The target is a molybdenum-pterin binding domain-containing protein from Bacteroidota.

Target sequence: MNTFQGKITKIESSESLSLVQILVDDVLFKTILLETPETADYLKENQSVNLYFKETEVVLAKRNVDFISMQNKISGIISNIEKDVLLSKVEIKTEIGFVKSIITTFAVEQLQLKIGDKVTALIKTNEIMISE

Starting minibinder sequence: QFKKLSPILQFLFFHQFDQVKDMFEDRASPKKVKKAKKLFKKLFKRFKKYVKKGDVKGIRKILRFAFKLALAQ

Predicted complex (target, then binder):
Amino acid sequence: MNTFQGKITKIESSESLSLVQILVDDVLFKTILLETPETADYLKENQSVNLYFKETEVVLAKRNVDFISMQNKISGIISNIEKDVLLSKVEIKTEIGFVKSIITTFAVEQLQLKIGDKVTALIKTNEIMISE
Amino acid sequence: QFKKLSPILQFLFFHQFDQVKDMFEDRASPKKVKKAKKLFKKLFKRFKKYVKKGDVKGIRKILRFAFKLALAQ
């Protein structure tokens, strides 16, 4: 599980949903939550929160990511690759720390991913959880 | 009286239940995961009933409880 600490900077709510923006160092995250400021007291600007997202939900891109619907984009350098038969764990050093991704070993080979490669980690807004 | 949930909102609630369960399984020991199997089955059964009713307060209670269990690991 990828875990980071940040602060809420913006909240937009509609019915049972909130789109929450969270600043982790200089990286802005966006997440969809099934809570609102009326249902969860911690949903307020400047609230410190932890962010969580699964390693299996981190997509890696080796090139330009301007034309993709994923809202969370974190640039980094591959620091380690643990290959198994079908799945590989890729560790990326980023400005917010290490981000881990689990993708198929086929994808690692197809993209020719190597330690030292520049990549972007991509996470959908609905794959991030937060807590106080 | 509960309001029927949209299909999109129902999907998002079920997805969040899966996320919290996966978080618990990622953080807890294999023994604790095995021991909690009946508990998560019971939680999911109650969760489905709340979703069918459109009881958002009940849905959130189950999700918050399961999330606290996952964070405690």

All structures here are computed rather than measured, and each effect on binding reflects how a structure prediction model rates the interface.

The first mutant changes phenylalanine 14 to tyrosine in helix 1 of the binder, where Phe14 has no stable contact with the target. It scores about level with the starting design, which is retained. Tyr14 also stays off the target, which probably explains the indifference, although the binder's neighbouring His15 gains a hydrogen bond to the backbone of target Asn126.

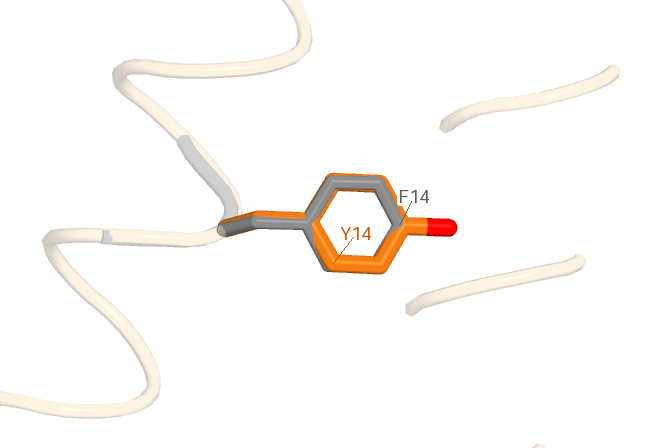
Phenylalanine 14 to tyrosine, with the old side chain gray and the new one orange; target residues, blue in close-ups, are too distant to appear here. Only one of the repeated predictions is pictured each time, with dashes for its possible hydrogen bonds; only those that persist from model to model count as bonds in the text.

The next mutant changes valine 56 to alanine and leucine 71 to serine, both in helix 3. Val56 grazes target Ser16, and Leu71 rests against target Tyr52. The modelled interface deteriorates relative to the starting design. Ala56 makes no lasting contact, Ser71 only brushes Tyr52, and binder Leu12 parts from target Leu17. Loss of nonpolar surface is a likely cause, though the effects of the two changes cannot be separated.

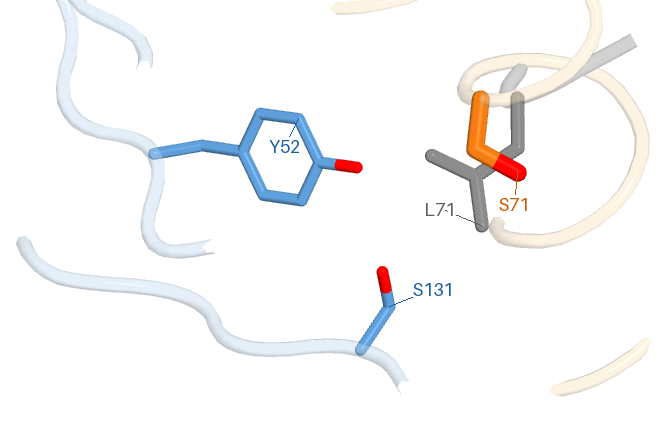
Leucine 71 to serine, with target Tyr52 and Ser131.

Leucine 9 to alanine in helix 1 is paired with arginine 60 to lysine in helix 3. Leu9 lies against target Ser16 and Leu17. Arg60 hydrogen-bonds to the target backbone at Ser16 and Leu34, contacts Thr39 and forms a salt bridge with Glu35. Predicted affinity decreases sharply. Lys60 keeps the salt bridge but not the backbone bonds, Ala9 only skims target Leu34, and binder Leu12 and Gln16 lose packing. Keeping the positive charge appears insufficient, although the smaller Ala9 may share the blame.

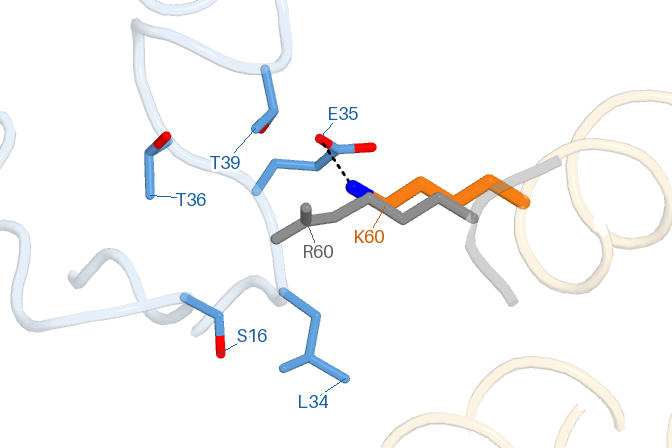
Arginine 60 to lysine, with target Ser16, Leu34, Glu35 and Thr39.

Another mutant combines leucine 12 to tryptophan with arginine 60 to glutamine. Leu12, in helix 1, sits against target Leu17 and Leu34, while Arg60 engages Ser16 and the target loop from Leu34 to Thr39. This mutant scores below the starting design. Trp12 lies on target Ile32 and Asn126 instead, and Gln60 keeps a backbone bond to Leu34 but has no salt bridge. The rearranged packing seems not to make up for what is lost.

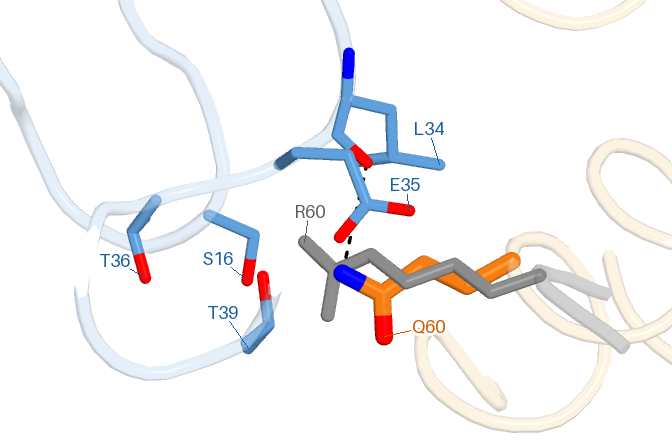
Arginine 60 to glutamine, with target Ser16, Leu34, Glu35 and Thr39.

Aspartate 22 to glycine in helix 1 comes together with leucine 71 to asparagine. Asp22 forms a salt bridge with target Lys54, and Leu71 contacts target Tyr52. By the model, the mutant is far less likely to bind. Gly22 hardly reaches Lys54, and Asn71 replaces packing on Tyr52 with a hydrogen bond. The missing charge pair, the lost nonpolar contact and glycine's tendency to loosen a helix could all contribute.

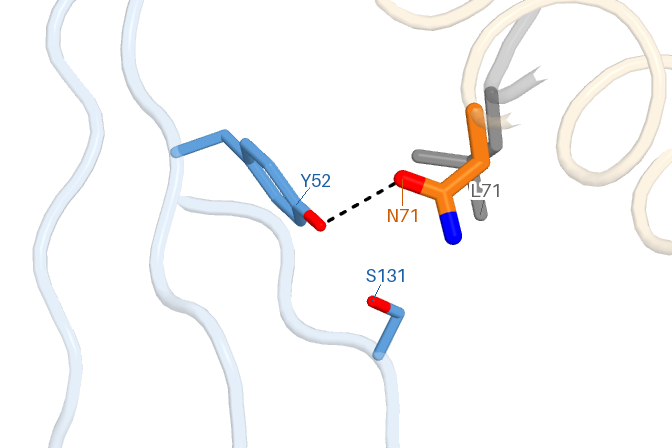
Leucine 71 to asparagine, with target Tyr52 and Ser131.

In helix 3, phenylalanine 67 to methionine is combined with leucine 71 to proline. Phe67 covers target Tyr52, Met129, Ile130 and Ser131, all in strands, and Leu71 shares Tyr52. The modelled interface deteriorates severely. Met67 reaches only Met129 and Ser131, and Pro71 leaves the target, while binder Arg27 finds target Thr3 and Tyr52. Proline may disrupt the end of the helix, but this pair alone does not show which change matters.

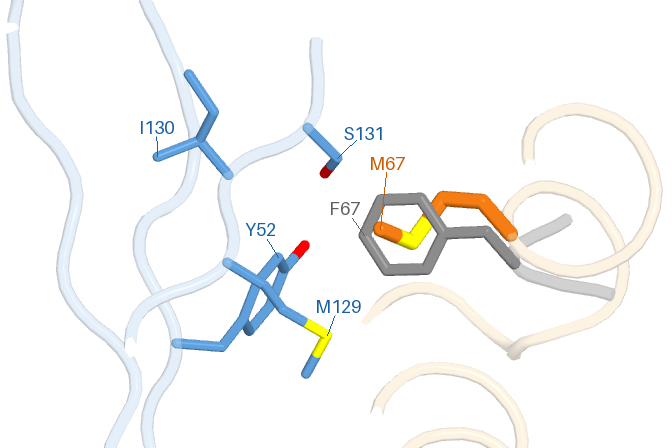
Phenylalanine 67 to methionine, with target Tyr52, Met129, Ile130 and Ser131.

Phenylalanine 67 to glutamate, made alone, replaces the ring that lies across target Tyr52 and Met129 to Ser131. The change is predicted to diminish binding. Glu67 retains only a glancing contact with Ile130, presumably because a carboxylate prefers water to this largely nonpolar patch.

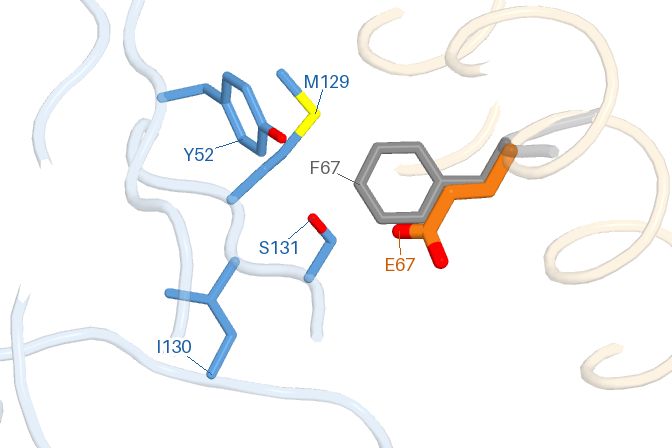
Phenylalanine 67 to glutamate, with target Tyr52, Met129, Ile130 and Ser131.

Arginine 60 to threonine is also a single change, at the residue that links target Ser16, Leu34, Glu35 and Thr39. The mutant scores far below the starting design. Thr60 just grazes Leu34, with neither backbone bonds nor a salt bridge, and binder Leu9 and Leu12 lose contact with target Ser16 and Leu17, respectively. Arginine's long reach and charged, hydrogen-bonding tip thus appear to anchor this end of the interface, including the nearby part of helix 1.

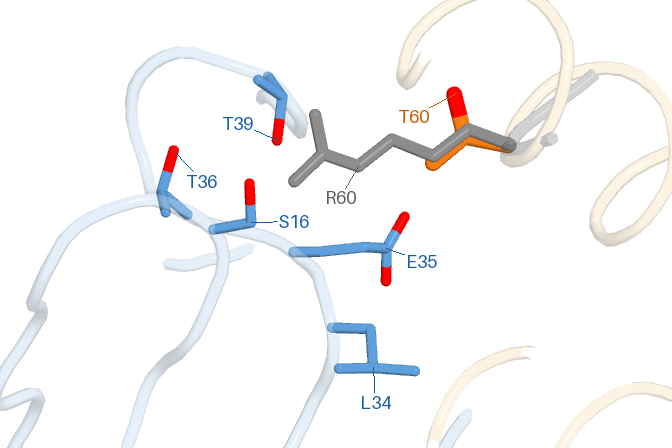
Arginine 60 to threonine, with target Ser16, Leu34, Glu35 and Thr39.

Methionine 23 to isoleucine in helix 1 accompanies arginine 64 to asparagine in helix 3. Met23 nestles among target Met1, Tyr52 and Met129, while Arg64 pairs with target Glu35 and bonds to the Thr39 backbone. Predicted affinity decreases, so the starting design remains the best design so far. Ile23 keeps only Met1, and Asn64 scarcely meets Glu35. Both side chains may be too short, and new packing by binder Val20 and Asp26 apparently does not compensate.

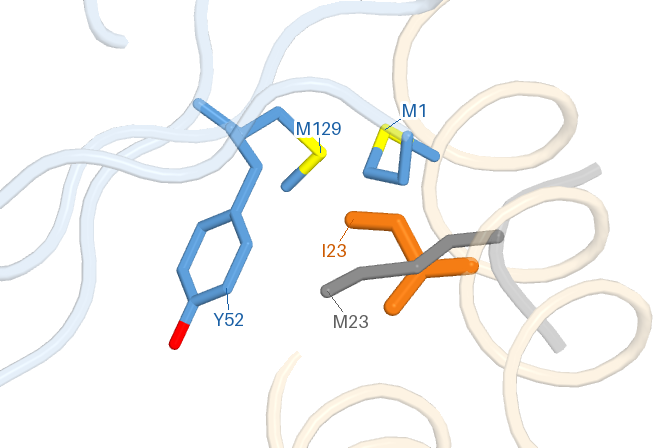
Methionine 23 to isoleucine, with target Met1, Tyr52 and Met129.

The next mutant changes glutamine 16 to arginine in helix 1, where Gln16 leans on target Leu34. The modelled interface improves, and this becomes the best design so far, with Arg16 carried forward. Arg16 keeps the Leu34 contact, adds packing against target Met129 and hydrogen-bonds to the target backbone at Ile32 and Ile128. The longer side chain probably reaches carbonyl oxygens that glutamine cannot, while its aliphatic stem suits the nonpolar neighbours.

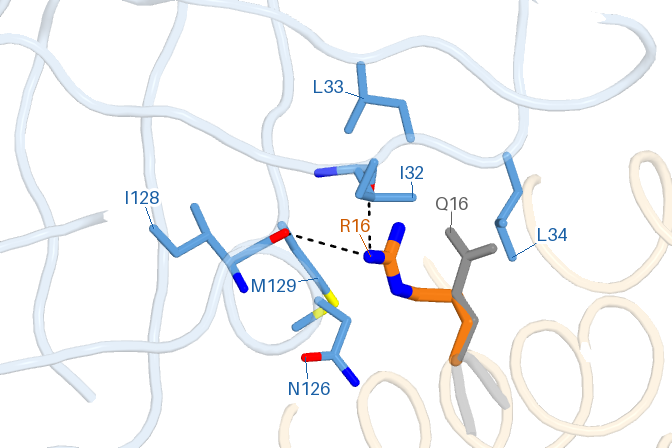
Glutamine 16 to arginine, with target Ile32, Leu34, Ile128 and Met129.

On this background, glutamine 19 to glutamate is paired with valine 20 to serine in helix 1. Gln19 hydrogen-bonds to target Glu127 and the Asn126 backbone and lies against Met129, which Val20 lightly touches. The mutant is less likely to bind, by the model, than the best design so far. Glu19 loses the hydrogen bonds and puts a negative charge beside Glu127, while Ser20 and binder Met23 lose contact with Met129. Charge repulsion is a plausible cause, though Ser20 may contribute.

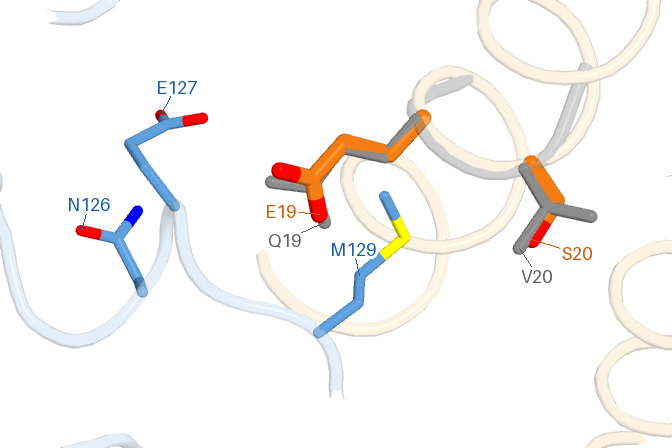
Glutamine 19 to glutamate and valine 20 to serine, with target Asn126, Glu127 and Met129.

Arginine 16 to phenylalanine and glutamine 19 to lysine replace the residues that bond to target Ile32 and Ile128, and to Asn126 and Glu127, respectively. Predicted affinity is essentially unchanged, and neither change is kept. Phe16 gives up the backbone bonds but lies against target Leu34, Asn126 and Met129. Lys19 forms a salt bridge with Glu127 and bonds to its backbone. These gains may offset the loss of arginine's hydrogen bonds.

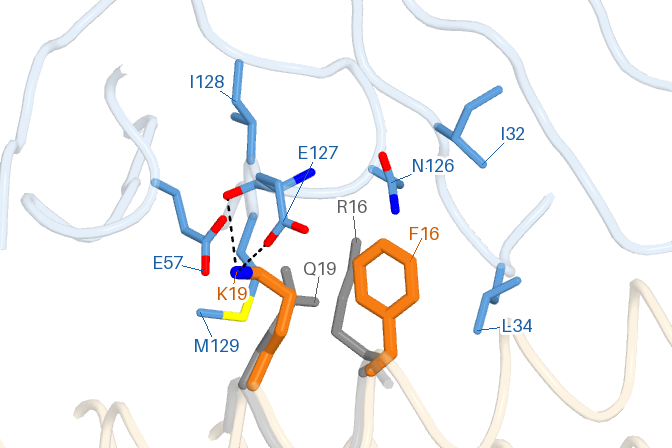
Arginine 16 to phenylalanine and glutamine 19 to lysine, with target Ile32, Leu34 and Asn126 to Met129.

Phenylalanine 67 to methionine is now made alone, at the position covering target Tyr52 and Met129 to Ser131. The mutant scores on a par with the best design so far, which keeps Phe67. Met67 packs only against Met129, yet a flexible nonpolar side chain seems to suffice. This points to Pro71 as the main problem in the earlier pair, although that mutant lacked Arg16.

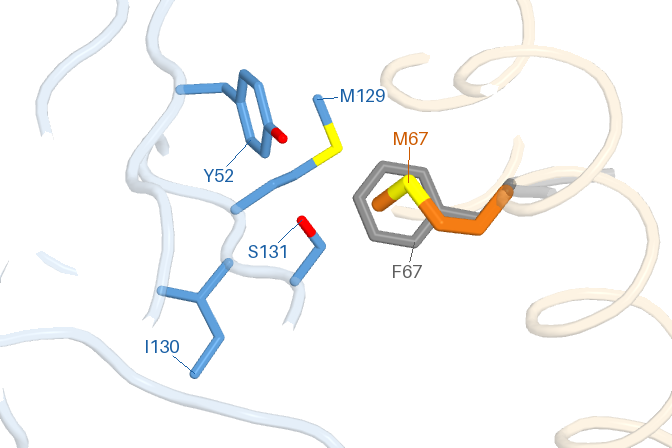
Phenylalanine 67 to methionine, with target Tyr52 and Met129 to Ser131.

Leucine 63 to methionine joins phenylalanine 67 to tyrosine in helix 3. Leu63 has a marginal contact with target Leu34, and Phe67 occupies the patch around target Met129. Together the changes are predicted to diminish binding. Met63 has no stable contact, and Tyr67 only skims Met129 and Ile130, though binder Leu71 gains target Ser131. The added hydroxyl may be awkward to bury there, but an effect of Met63 cannot be excluded.

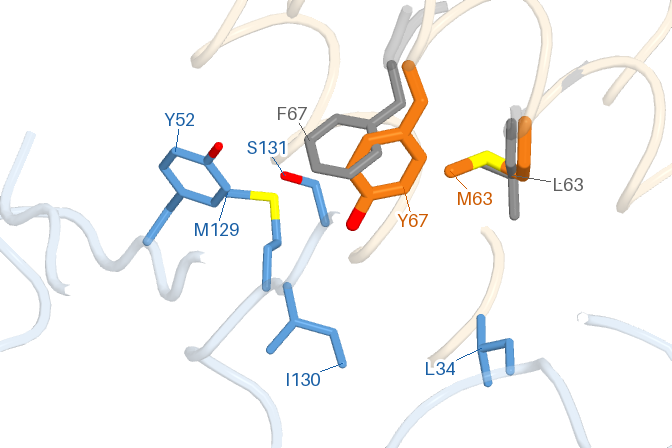
Leucine 63 to methionine and phenylalanine 67 to tyrosine, with target Leu34, Tyr52, Met129 and Ile130.

Glutamine 1 to glycine, at the binder's amino terminus, is combined with isoleucine 59 to alanine in helix 3. Neither original residue has a persistent contact with the target. The mutant scores above the best design so far and replaces it, so both changes are carried forward. Gly1 and Ala59 also stay off the target, and binder His15 loses packing against target Glu127. The contacts do not explain the gain.

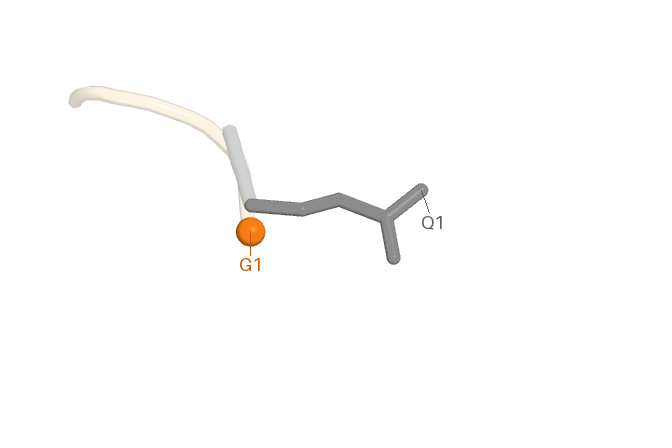
Glutamine 1 to glycine, with no target residue near enough to be drawn.

Arginine 64 to tyrosine alters the residue that forms a salt bridge with target Glu35 and bonds to the Thr39 backbone. Predicted affinity decreases, and Arg64 stays. Tyr64 makes no lasting contact, which suggests that this target loop favors a long, positive hydrogen-bond donor over a neutral ring, in line with the earlier mutant containing Asn64.

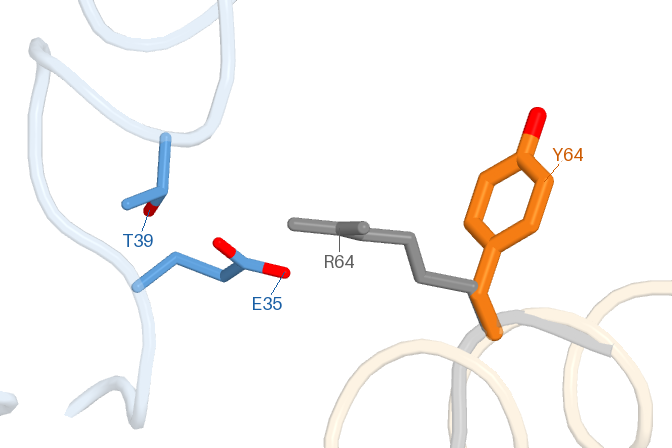
Arginine 64 to tyrosine, with target Glu35 and Thr39.

Phenylalanine 67 to methionine recurs in the design carrying Gly1, Arg16 and Ala59, where Phe67 still spans target Tyr52 and Met129 to Ser131. The modelled interface is about as good as before, and the change is not adopted. Met67 again rests on Met129 alone, and binder His15 regains packing against target Glu127. Nonpolar character seems to matter more here than an aromatic ring.

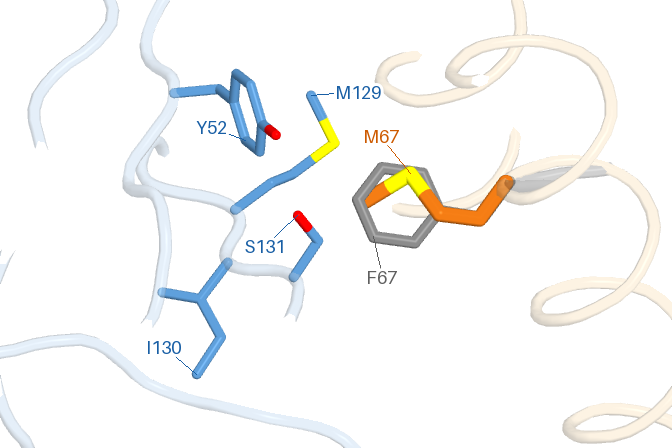
Phenylalanine 67 to methionine, beside target Tyr52, Met129, Ile130 and Ser131.

Valine 20 to isoleucine is paired with methionine 23 to leucine. Val20 brushes target Met129, and Met23 contacts target Met1, Tyr52 and Met129. By the model, the mutant is about as likely to bind as the best design so far, which stands. Ile20 remains peripheral, and Leu23 loses Tyr52 but holds Met1 and Met129. These conservative changes probably preserve enough of the nonpolar surface.

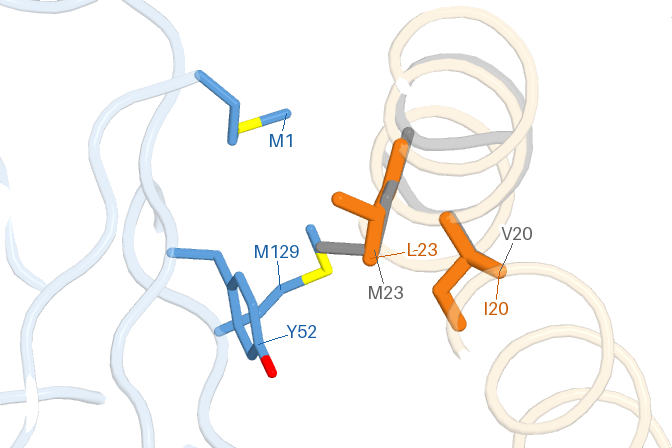
Valine 20 to isoleucine and methionine 23 to leucine, with target Met1, Tyr52 and Met129.

The best design overall carries glutamine 1 to glycine, glutamine 16 to arginine and isoleucine 59 to alanine. It scores above the starting design, and its interface is predicted with confidence.

Final sequence: GFKKLSPILQFLFFHRFDQVKDMFEDRASPKKVKKAKKLFKKLFKRFKKYVKKGDVKGARKILRFAFKLALAQ

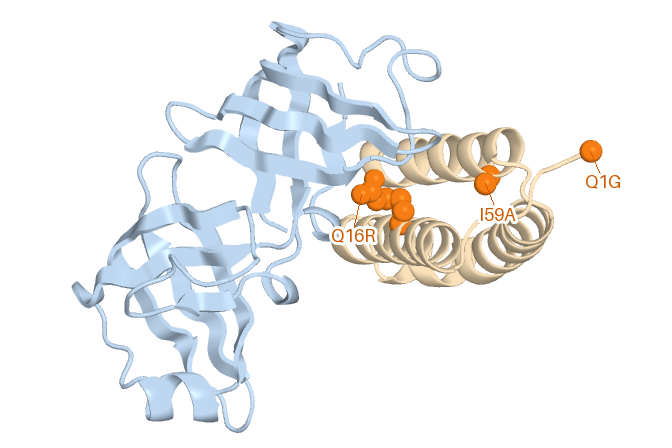
The final complex, with the target pale blue, the binder pale orange and the side chains that differ from the start as orange spheres.

Against this target, the predictions favor a binder whose helices 1 and 3 present long side chains that hydrogen-bond to the target backbone. Binder Arg60 has the strongest support, tying together target Ser16, Leu34 and Glu35, with Arg64 alongside at Glu35 and Thr39. Binder Arg16, reaching the backbone of target Ile32 and Ile128, is the only change that is predicted to boost binding on its own, although phenylalanine there does about as well when paired with Lys19. Binder position 19 appears to need a hydrogen-bond donor or positive charge facing target Glu127. Gly1 and Ala59 are favored as a pair, for no evident reason.

The predictions also favor nonpolar cover for target Tyr52 and Met129, supplied by phenylalanine or methionine at binder position 67, methionine or leucine at 23 and leucine at 71. They argue most directly against threonine at 60, tyrosine at 64 and glutamate at 67. On the weaker evidence of paired changes, they also discourage lysine or glutamine at 60, an acid at 19, tyrosine at 67, a polar residue or proline at 71, removing the salt bridge from binder Asp22 to target Lys54, and replacing binder Leu9 or Leu12 where they meet target Leu17.